Side-chain replacements in a minibinder against a Pseudomonas DUF1652 protein

The target is a DUF1652 domain-containing protein from Pseudomonas, possibly just one domain of it.

Target sequence: MAISPLELRHIVECGFLPMQCRCSIDERGFLSIDLVDPASGRNLVAGGISVAELSTSRAIANFIAELKTKVASSSDANIRNTA

Starting binder sequence: SEEILPFAALLSEEDKKIIKELEKEEEEGESLSEIFEKLSKNKKLMKKIEKILKKRAEKYKSPSLKKLLKSISKKSEGGVLAVIQLLQIIIIAN

Backbone model:
Amino acid sequence: MAISPLELRHIVECGFLPMQCRCSIDERGFLSIDLVDPASGRNLVAGGISVAELSTSRAIANFIAELKTKVASSSDANIRNTA
Amino acid sequence: SEEILPFAALLSEEDKKIIKELEKEEEEGESLSEIFEKLSKNKKLMKKIEKILKKRAEKYKSPSLKKLLKSISKKSEGGVLAVIQLLQIIIIAN
């Protein structure tokens, strides 16, 4: 437990740059993400991601890399991005 | 292109090594206060990180980067650690 949920949201949003990311965390500790690649217009919505599974830099980095790959290969993805 | 460069590309290899070693120390159970103390002693690195954050916050017009920049400018323990975690994430991803 290295950081607050507010800081985690900022970290995730910054980690996706230059993609536009809107990240929210609900009161149960689940994270939702809306990604837009401004160059291609592709987007992805993902939800149901437990903040508890995003507790290390490596876990967060893997999560970001996976979603970036999904955006690059698909224009219509959702919460199937569960580990 | 240099306009799309990740944060990590603006750091020297020695700077990146320091950040990676802090990640290992955290995973090995070192306290966040000890990690903050080590990082705070490296004022040259801290100034470089702040400069990089400022440049990228202006480039991308990112509210999240601006908030992280504000936190590191205050030298708060939580803000510094959040920025270091962001840099670790970027280094791992690249």
């Amino acid at each position: 437990m290295a950081i607050s949920p507010l800081e985690l949201r900022h970290i995730v949003e910054c980690g996706f740059l230059p993609m536009q990311c809107r990240c929210s965390i609900d009161e149960r500790g689940f994270l939702s993400i809306d990604l837009v690649d401004p160059a291609s217009g592709r987007n992805l919505v993902a939800g149901g991601i437990s903040v508890a599974e995003l507790s290390t830099s490596r876990a967060i980095a893997n999560f970001i890399a996976e979603l970036k790959t999904k955006v690059a290969s698909s224009s219509d993805a959702n919460i199937r991005n569960t580990a | 292109s240099e306009e799309i460069l990740p944060f990590a590309a603006l750091l020297s290899e020695e700077d990146k090594k320091i950040i990676k070693e802090l990640e290992k120390e955290e995973e090995e159970g070192e306290s966040l206060s000890e990690i903050f103390e080590k990082l705070s002693k490296n004022k040259k690195l801290m100034k470089k990180i702040e400069k990089i954050l400022k440049k990228r916050a202006e480039k991308y017009k990112s509210p999240s980067l601006k908030k992280l920049l504000k936190s590191i400018s205050k030298k708060s323990e939580g803000g510094v650690l959040a920025v270091i975690q962001l840099l670790q994430i970027i280094i791992i991803a690249n």

Every structure here, and every effect on binding, reflects a computer model's judgment of the interface rather than a measurement.

1. The starting design serves as the current lead, and the first mutant is E23Y. E23, in the binder's second helix, forms a salt bridge with target R58. The replacement is predicted to diminish binding. The model cannot place this mutant on the target with confidence, so any reason is an inference: tyrosine removes the charge and adds a large ring that may fit poorly at this polar spot. The lead keeps E23.

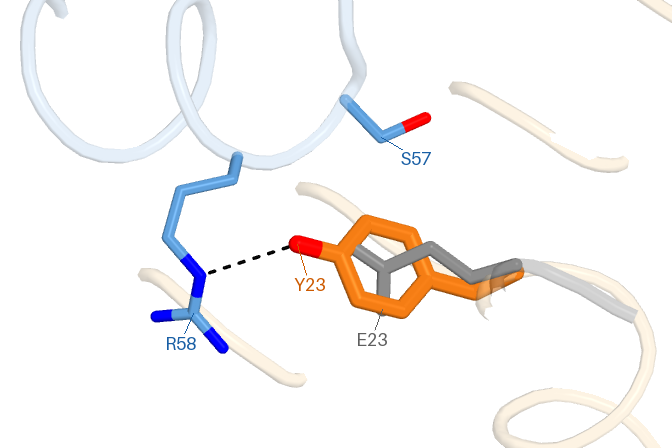
E23Y beside target S57 and R58, with the old side chain in gray, the new one in orange and the target's residues in blue. Only one of the repeated predictions is pictured each time, with dashes for its possible hydrogen bonds; the discussion ignores those that don't recur across predictions.

2. A82N changes a small residue in the binder's sixth helix that sits against target E7 and I11. This mutant is expected to be a weaker binder and is set aside. Asparagine keeps both contacts and even adds a hydrogen bond to E7, but binder L65 loses touch with target L17. Probably the helices meet closely here, and a larger side chain disturbs the packing farther along.

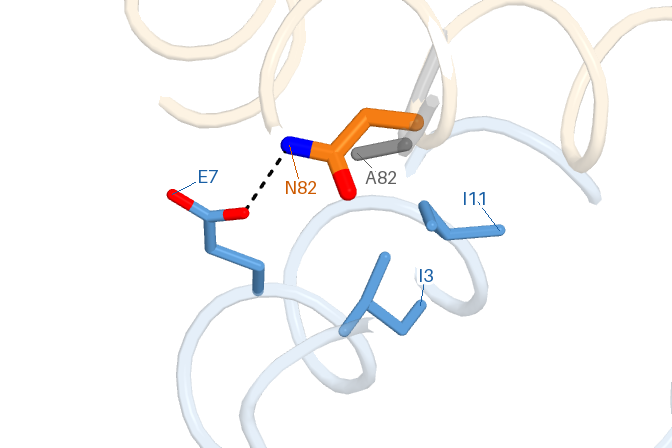
A82N with target I3, E7 and I11.

3. This mutant combines L32V and L68R. L32, in the binder's third helix, touches target A2, while L68, in the fifth, lies against target H10 and C14. The pair is predicted to destabilize the complex, and neither is kept. No reliable binding mode emerges, and the two effects cannot be separated. Arginine is a plausible culprit, since it brings a long, charged side chain to a spot where leucine makes nonpolar contacts.

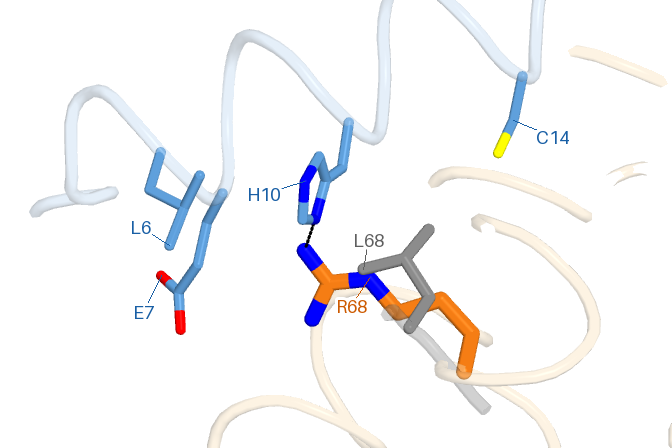
L68R with target L6, E7, H10 and C14.

4. A82I and Q88K both fall in the sixth helix. The alanine contacts target E7 and I11, and the glutamine rests against target S57 and hydrogen bonds to it. The result is a predicted loss, so the lead stands. The modelled arrangement is too uncertain to read. Isoleucine may crowd position 82, lysine may give up the bond to S57, or both may contribute.

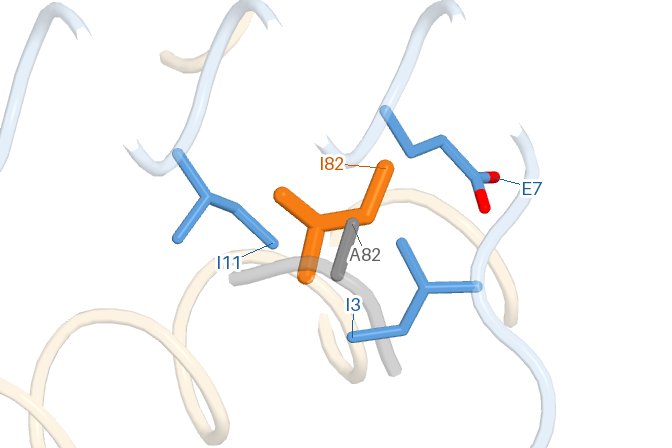
A82I with target I3, E7 and I11.

5. Next come K67P and L86F. K67, in the fifth helix, touches target H10 and lies near the like charge of target R9, and L86, in the sixth, meets target C14. This mutant is expected to be a much weaker binder and is dropped. Its placement on the target is uncertain, and either replacement could be responsible. Proline lacks the backbone NH that a helix relies on, and phenylalanine may be too bulky for the space beside C14.

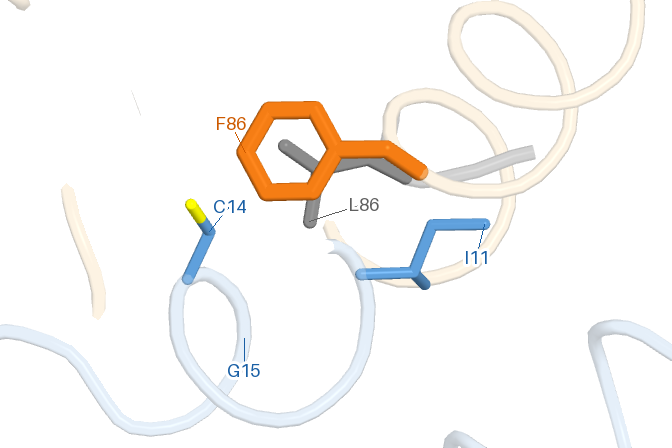
L86F with target I11, C14 and G15.

6. L32M on its own replaces the leucine that touches target A2, near the start of the target chain. Predicted binding is essentially unchanged, and the lead retains leucine. Methionine makes the same contact with A2, which suggests that either of these similarly sized hydrophobic side chains can cover this edge of the site.

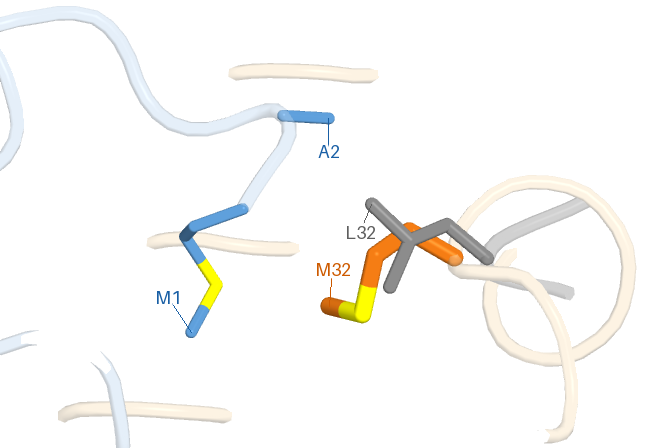
L32M with target M1 and A2.

7. K67T replaces the lysine that leans on target H10 close to target R9. The modelled complex is about as stable as before, so the replacement is not adopted. Threonine still touches H10 and removes the pairing of two positive charges. That repulsion apparently costs little, perhaps because both long side chains can turn toward solvent.

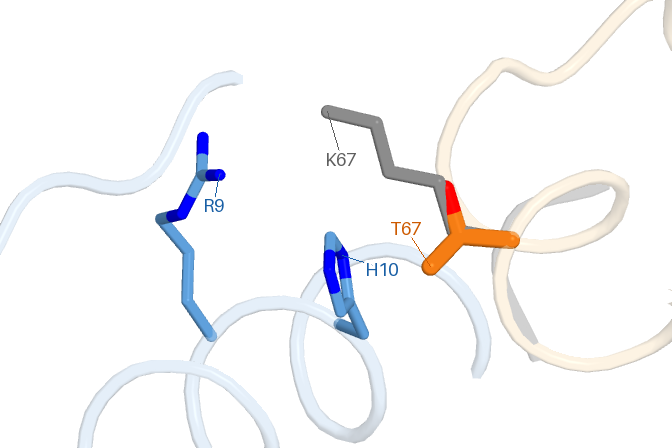
K67T with target R9 and H10.

8. Q85M alters a glutamine in the sixth helix that lies against target I11 and S57. No clear change in binding is predicted, and Q85 stays. Methionine keeps I11 and reaches target I3 and T56 in place of S57, while binder S62 loses its contact with target L17. The extra hydrophobic surface seems to trade one set of contacts for another of similar value.

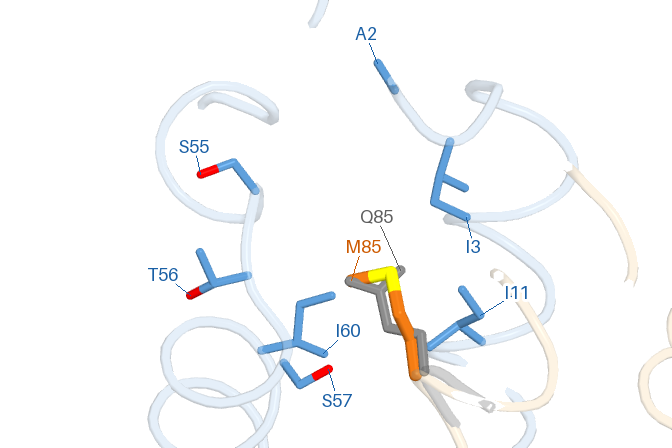
Q85M with target I3, I11, T56, S57 and their neighbors.

9. With L68A, the leucine covering target H10 and C14 is cut back to a methyl group. This is predicted to diminish binding, and leucine is retained. The model no longer settles on a convincing complex. Because this is a single replacement, it points to the leucine side chain itself, which probably fills space against the target helix that alanine leaves empty.

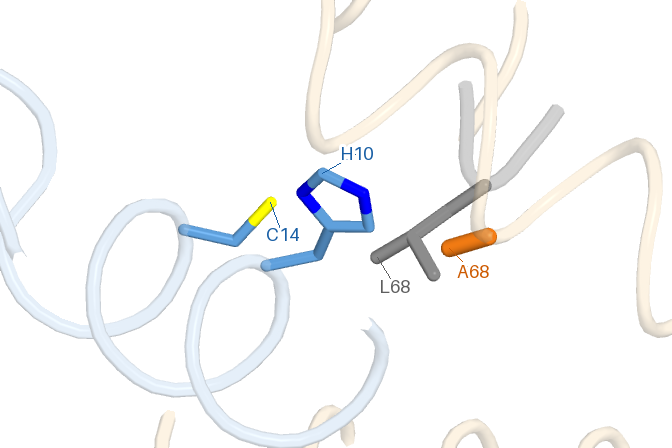
L68A with target H10 and C14.

10. E23N returns to the glutamate that pairs with target R58. This mutant is expected to bind about as well as the current lead and is not carried forward. Asparagine hydrogen bonds to target S57 instead. Binder L81 gains a contact with target I3, while binder L32, L68 and Q85 lose theirs with target A2, C14 and S57, respectively. The salt bridge thus looks dispensable when another small polar group takes over, and tyrosine's problem may have been its bulk.

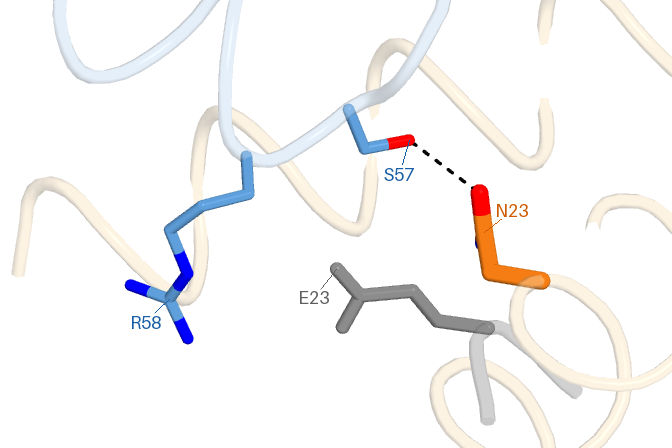
E23N with target S57 and R58.

11. Y60H is paired with K67N. Y60, in the binder's fourth helix, covers L17 and P18 in a target loop, and K67 touches target H10 near R9. Together they make little difference to predicted binding, and the lead remains as it is. Histidine keeps both loop contacts and asparagine keeps H10, although binder S62 slips away from L17. A smaller ring appears adequate over the loop, and position 67 again seems tolerant of a short polar residue.

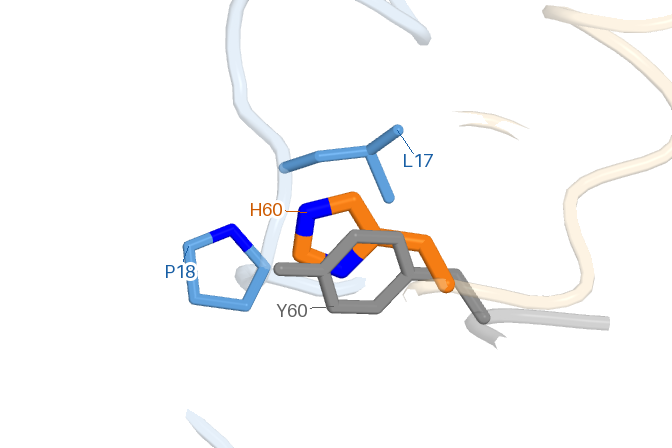
Y60H with target L17 and P18.

12. E3N and A93L lie at opposite ends of the binder, one in the opening loop and one late in the sixth helix. Neither original residue touches the target consistently. The mutant is predicted to boost binding greatly and becomes the current lead. N3 still has no steady contact, whereas L93 now packs against target A61, I64 and A65. Binder L68 loses target C14, and binder Q85 and Q88 lose their packing against target S57. Leucine covering a hydrophobic patch beyond alanine's reach is the likeliest explanation, though neither replacement is tested alone.

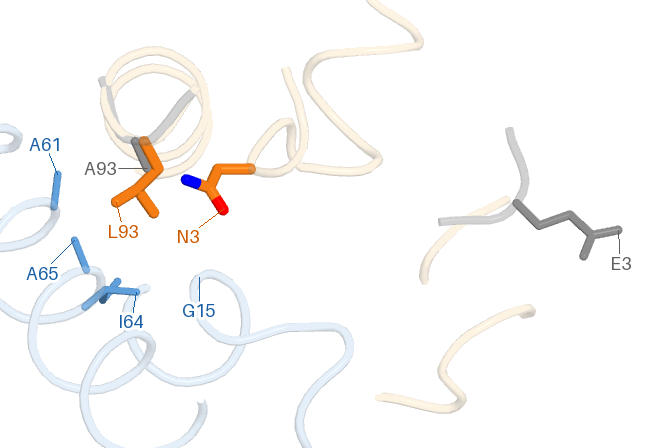
A93L, made together with E3N, shown with target G15, A61, I64 and A65.

13. G78S adds a side chain in the sixth helix where glycine only grazes target I3 and E7. The predicted effect is negligible, so the lead keeps glycine. Serine does form a hydrogen bond to E7, but such a bond may merely replace one that the glutamate would otherwise make with water.

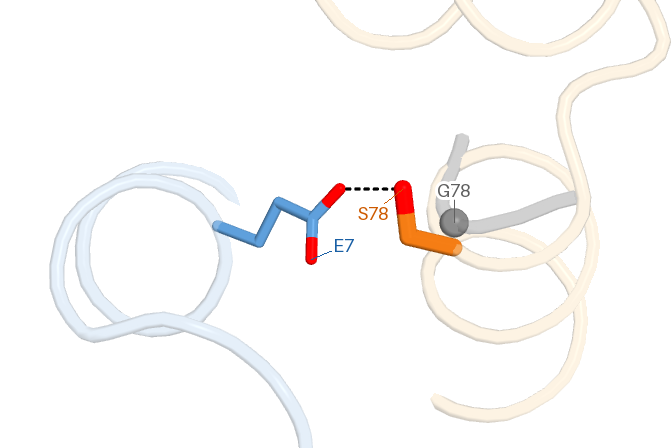
G78S with target E7.

14. Q85K revisits a glutamine that, in the current lead, touches only target I11. The replacement is predicted to stabilize the complex and joins E3N and A93L in the lead. Lysine lies against target I3, I11 and S57, while binder S62 loses target L17. No salt bridge appears, so its long aliphatic stem may be supplying packing while the tip stays hydrated. However, methionine also reached I3 in the earlier lead without a predicted benefit, so the contacts explain this only in part.

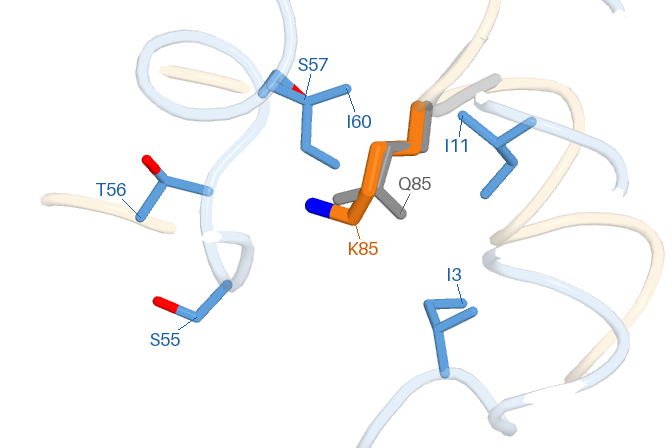
Q85K with target I3, I11, S57 and their neighbors.

15. I4S replaces an isoleucine in the binder's opening loop that has no lasting contact with the target. The mutant is expected to be neither a stronger nor a weaker binder, and the lead is unchanged. Serine also stays clear of the target, as fits a position outside the interface.

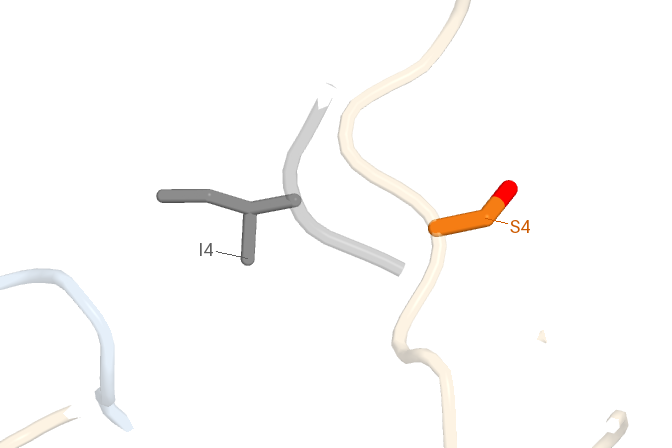
I4S, with the old binder laid onto the new pose and no target residue near enough to draw.

16. A82V puts valine in place of the alanine against target E7 and I11. A loss in binding is predicted, and alanine stays. Valine keeps both contacts, binder R56 gains a hydrogen bond to the backbone of target L17, and binder K85 exchanges its packing on target S57 for a hydrogen bond. These contacts do not account for the loss. Still, both polar and nonpolar enlargements at 82 fare worse, which suggests limited room, and valine also suits a helix less well than alanine.

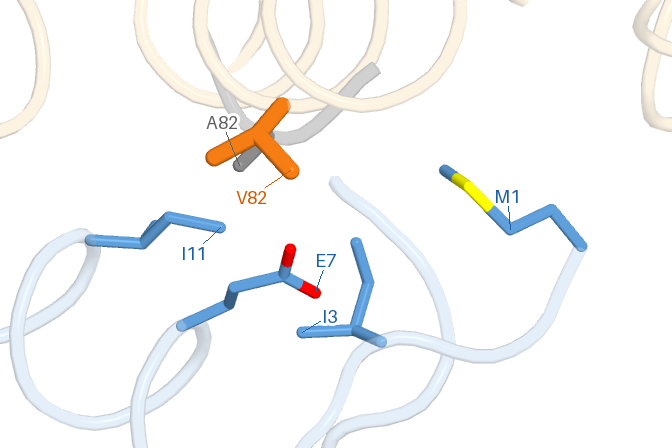
A82V with target M1, I3, E7 and I11.

17. E27D shortens a glutamate in the second helix that makes no regular contact with the target. Predicted binding holds level, and the replacement is left out. Aspartate preserves the charge and likewise finds no steady partner, so the target probably senses little difference.

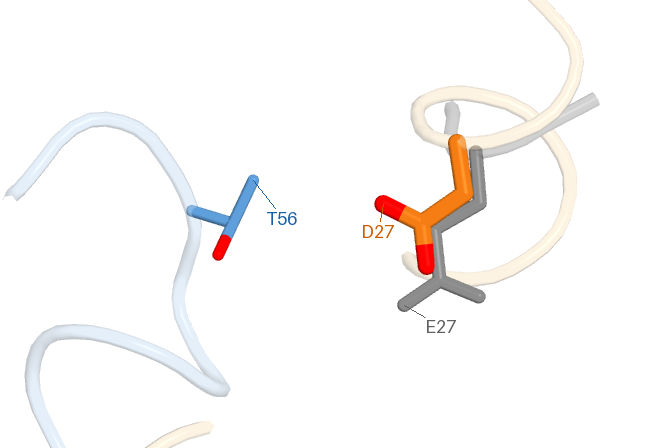
E27D with target T56.

18. This mutant combines I4S with L81I. I4 lies away from the interface, and L81, in the sixth helix, just brushes target I3. It is expected to be a stronger binder, and both replacements enter the lead. S4 makes no steady contact, I81 packs against target I3, and binder K85 loses its packing on target S57. Since I4S alone was neutral in the same lead, the gain most likely comes from L81I, whose branch near the backbone may present a better surface to I3.

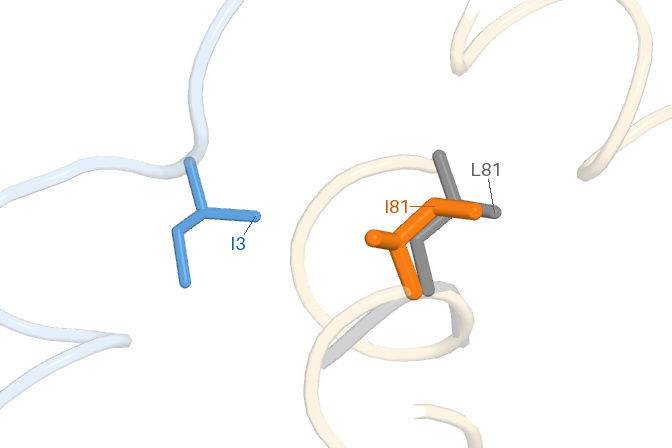
L81I with target I3.

The best design overall carries E3N, I4S, L81I, Q85K and A93L. Its modelled interface is confident, and it is predicted to bind far more strongly than the starting design.

Final binder sequence: SENSLPFAALLSEEDKKIIKELEKEEEEGESLSEIFEKLSKNKKLMKKIEKILKKRAEKYKSPSLKKLLKSISKKSEGGVIAVIKLLQIIIILN

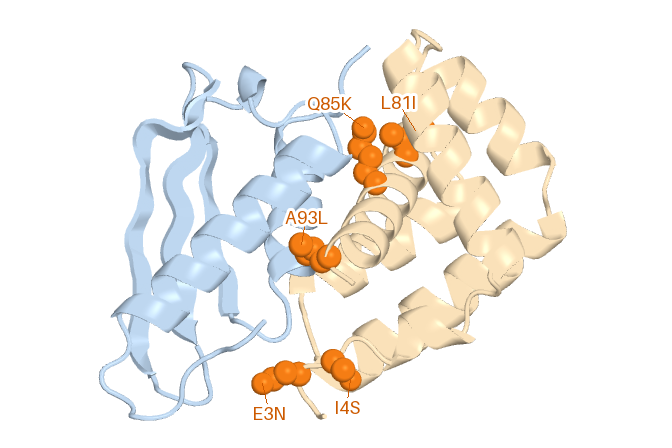
The whole final complex, with the target in pale blue, the binder in pale orange and the side chains that differ from the start as orange spheres.

For this target, the predictions favor a closely fitted, largely hydrophobic face built on the binder's fifth and sixth helices. Binder L65, L68 and L86 gather around target C14, and L68 is expected to need its bulk. Binder I89, I92 and L93 cover the target helix from S57 to A65, with leucine at 93 the probable source of the largest predicted gain. Near target I3, the favored binder residues are isoleucine at 81 and lysine at 85, while 82 does best as a small alanine against target E7 and I11.

Around this core, binder S64 hydrogen bonds to target H10 and E13, and binder Q88 to target S57, though neither is tested alone. The margins look more permissive, accepting glutamate or asparagine at binder position 23, leucine or methionine at 32, tyrosine or histidine at 60, and several polar residues at 67.

The predictions argue against enlarging 82, trimming 68 to alanine or placing tyrosine at 23. Proline at 67, arginine at 68, phenylalanine at 86 and lysine at 88 also warrant caution, though each appears only in a double mutant. New hydrogen bonds to target E7 bring no predicted benefit here, and extending nonpolar packing where there is room looks the better prospect.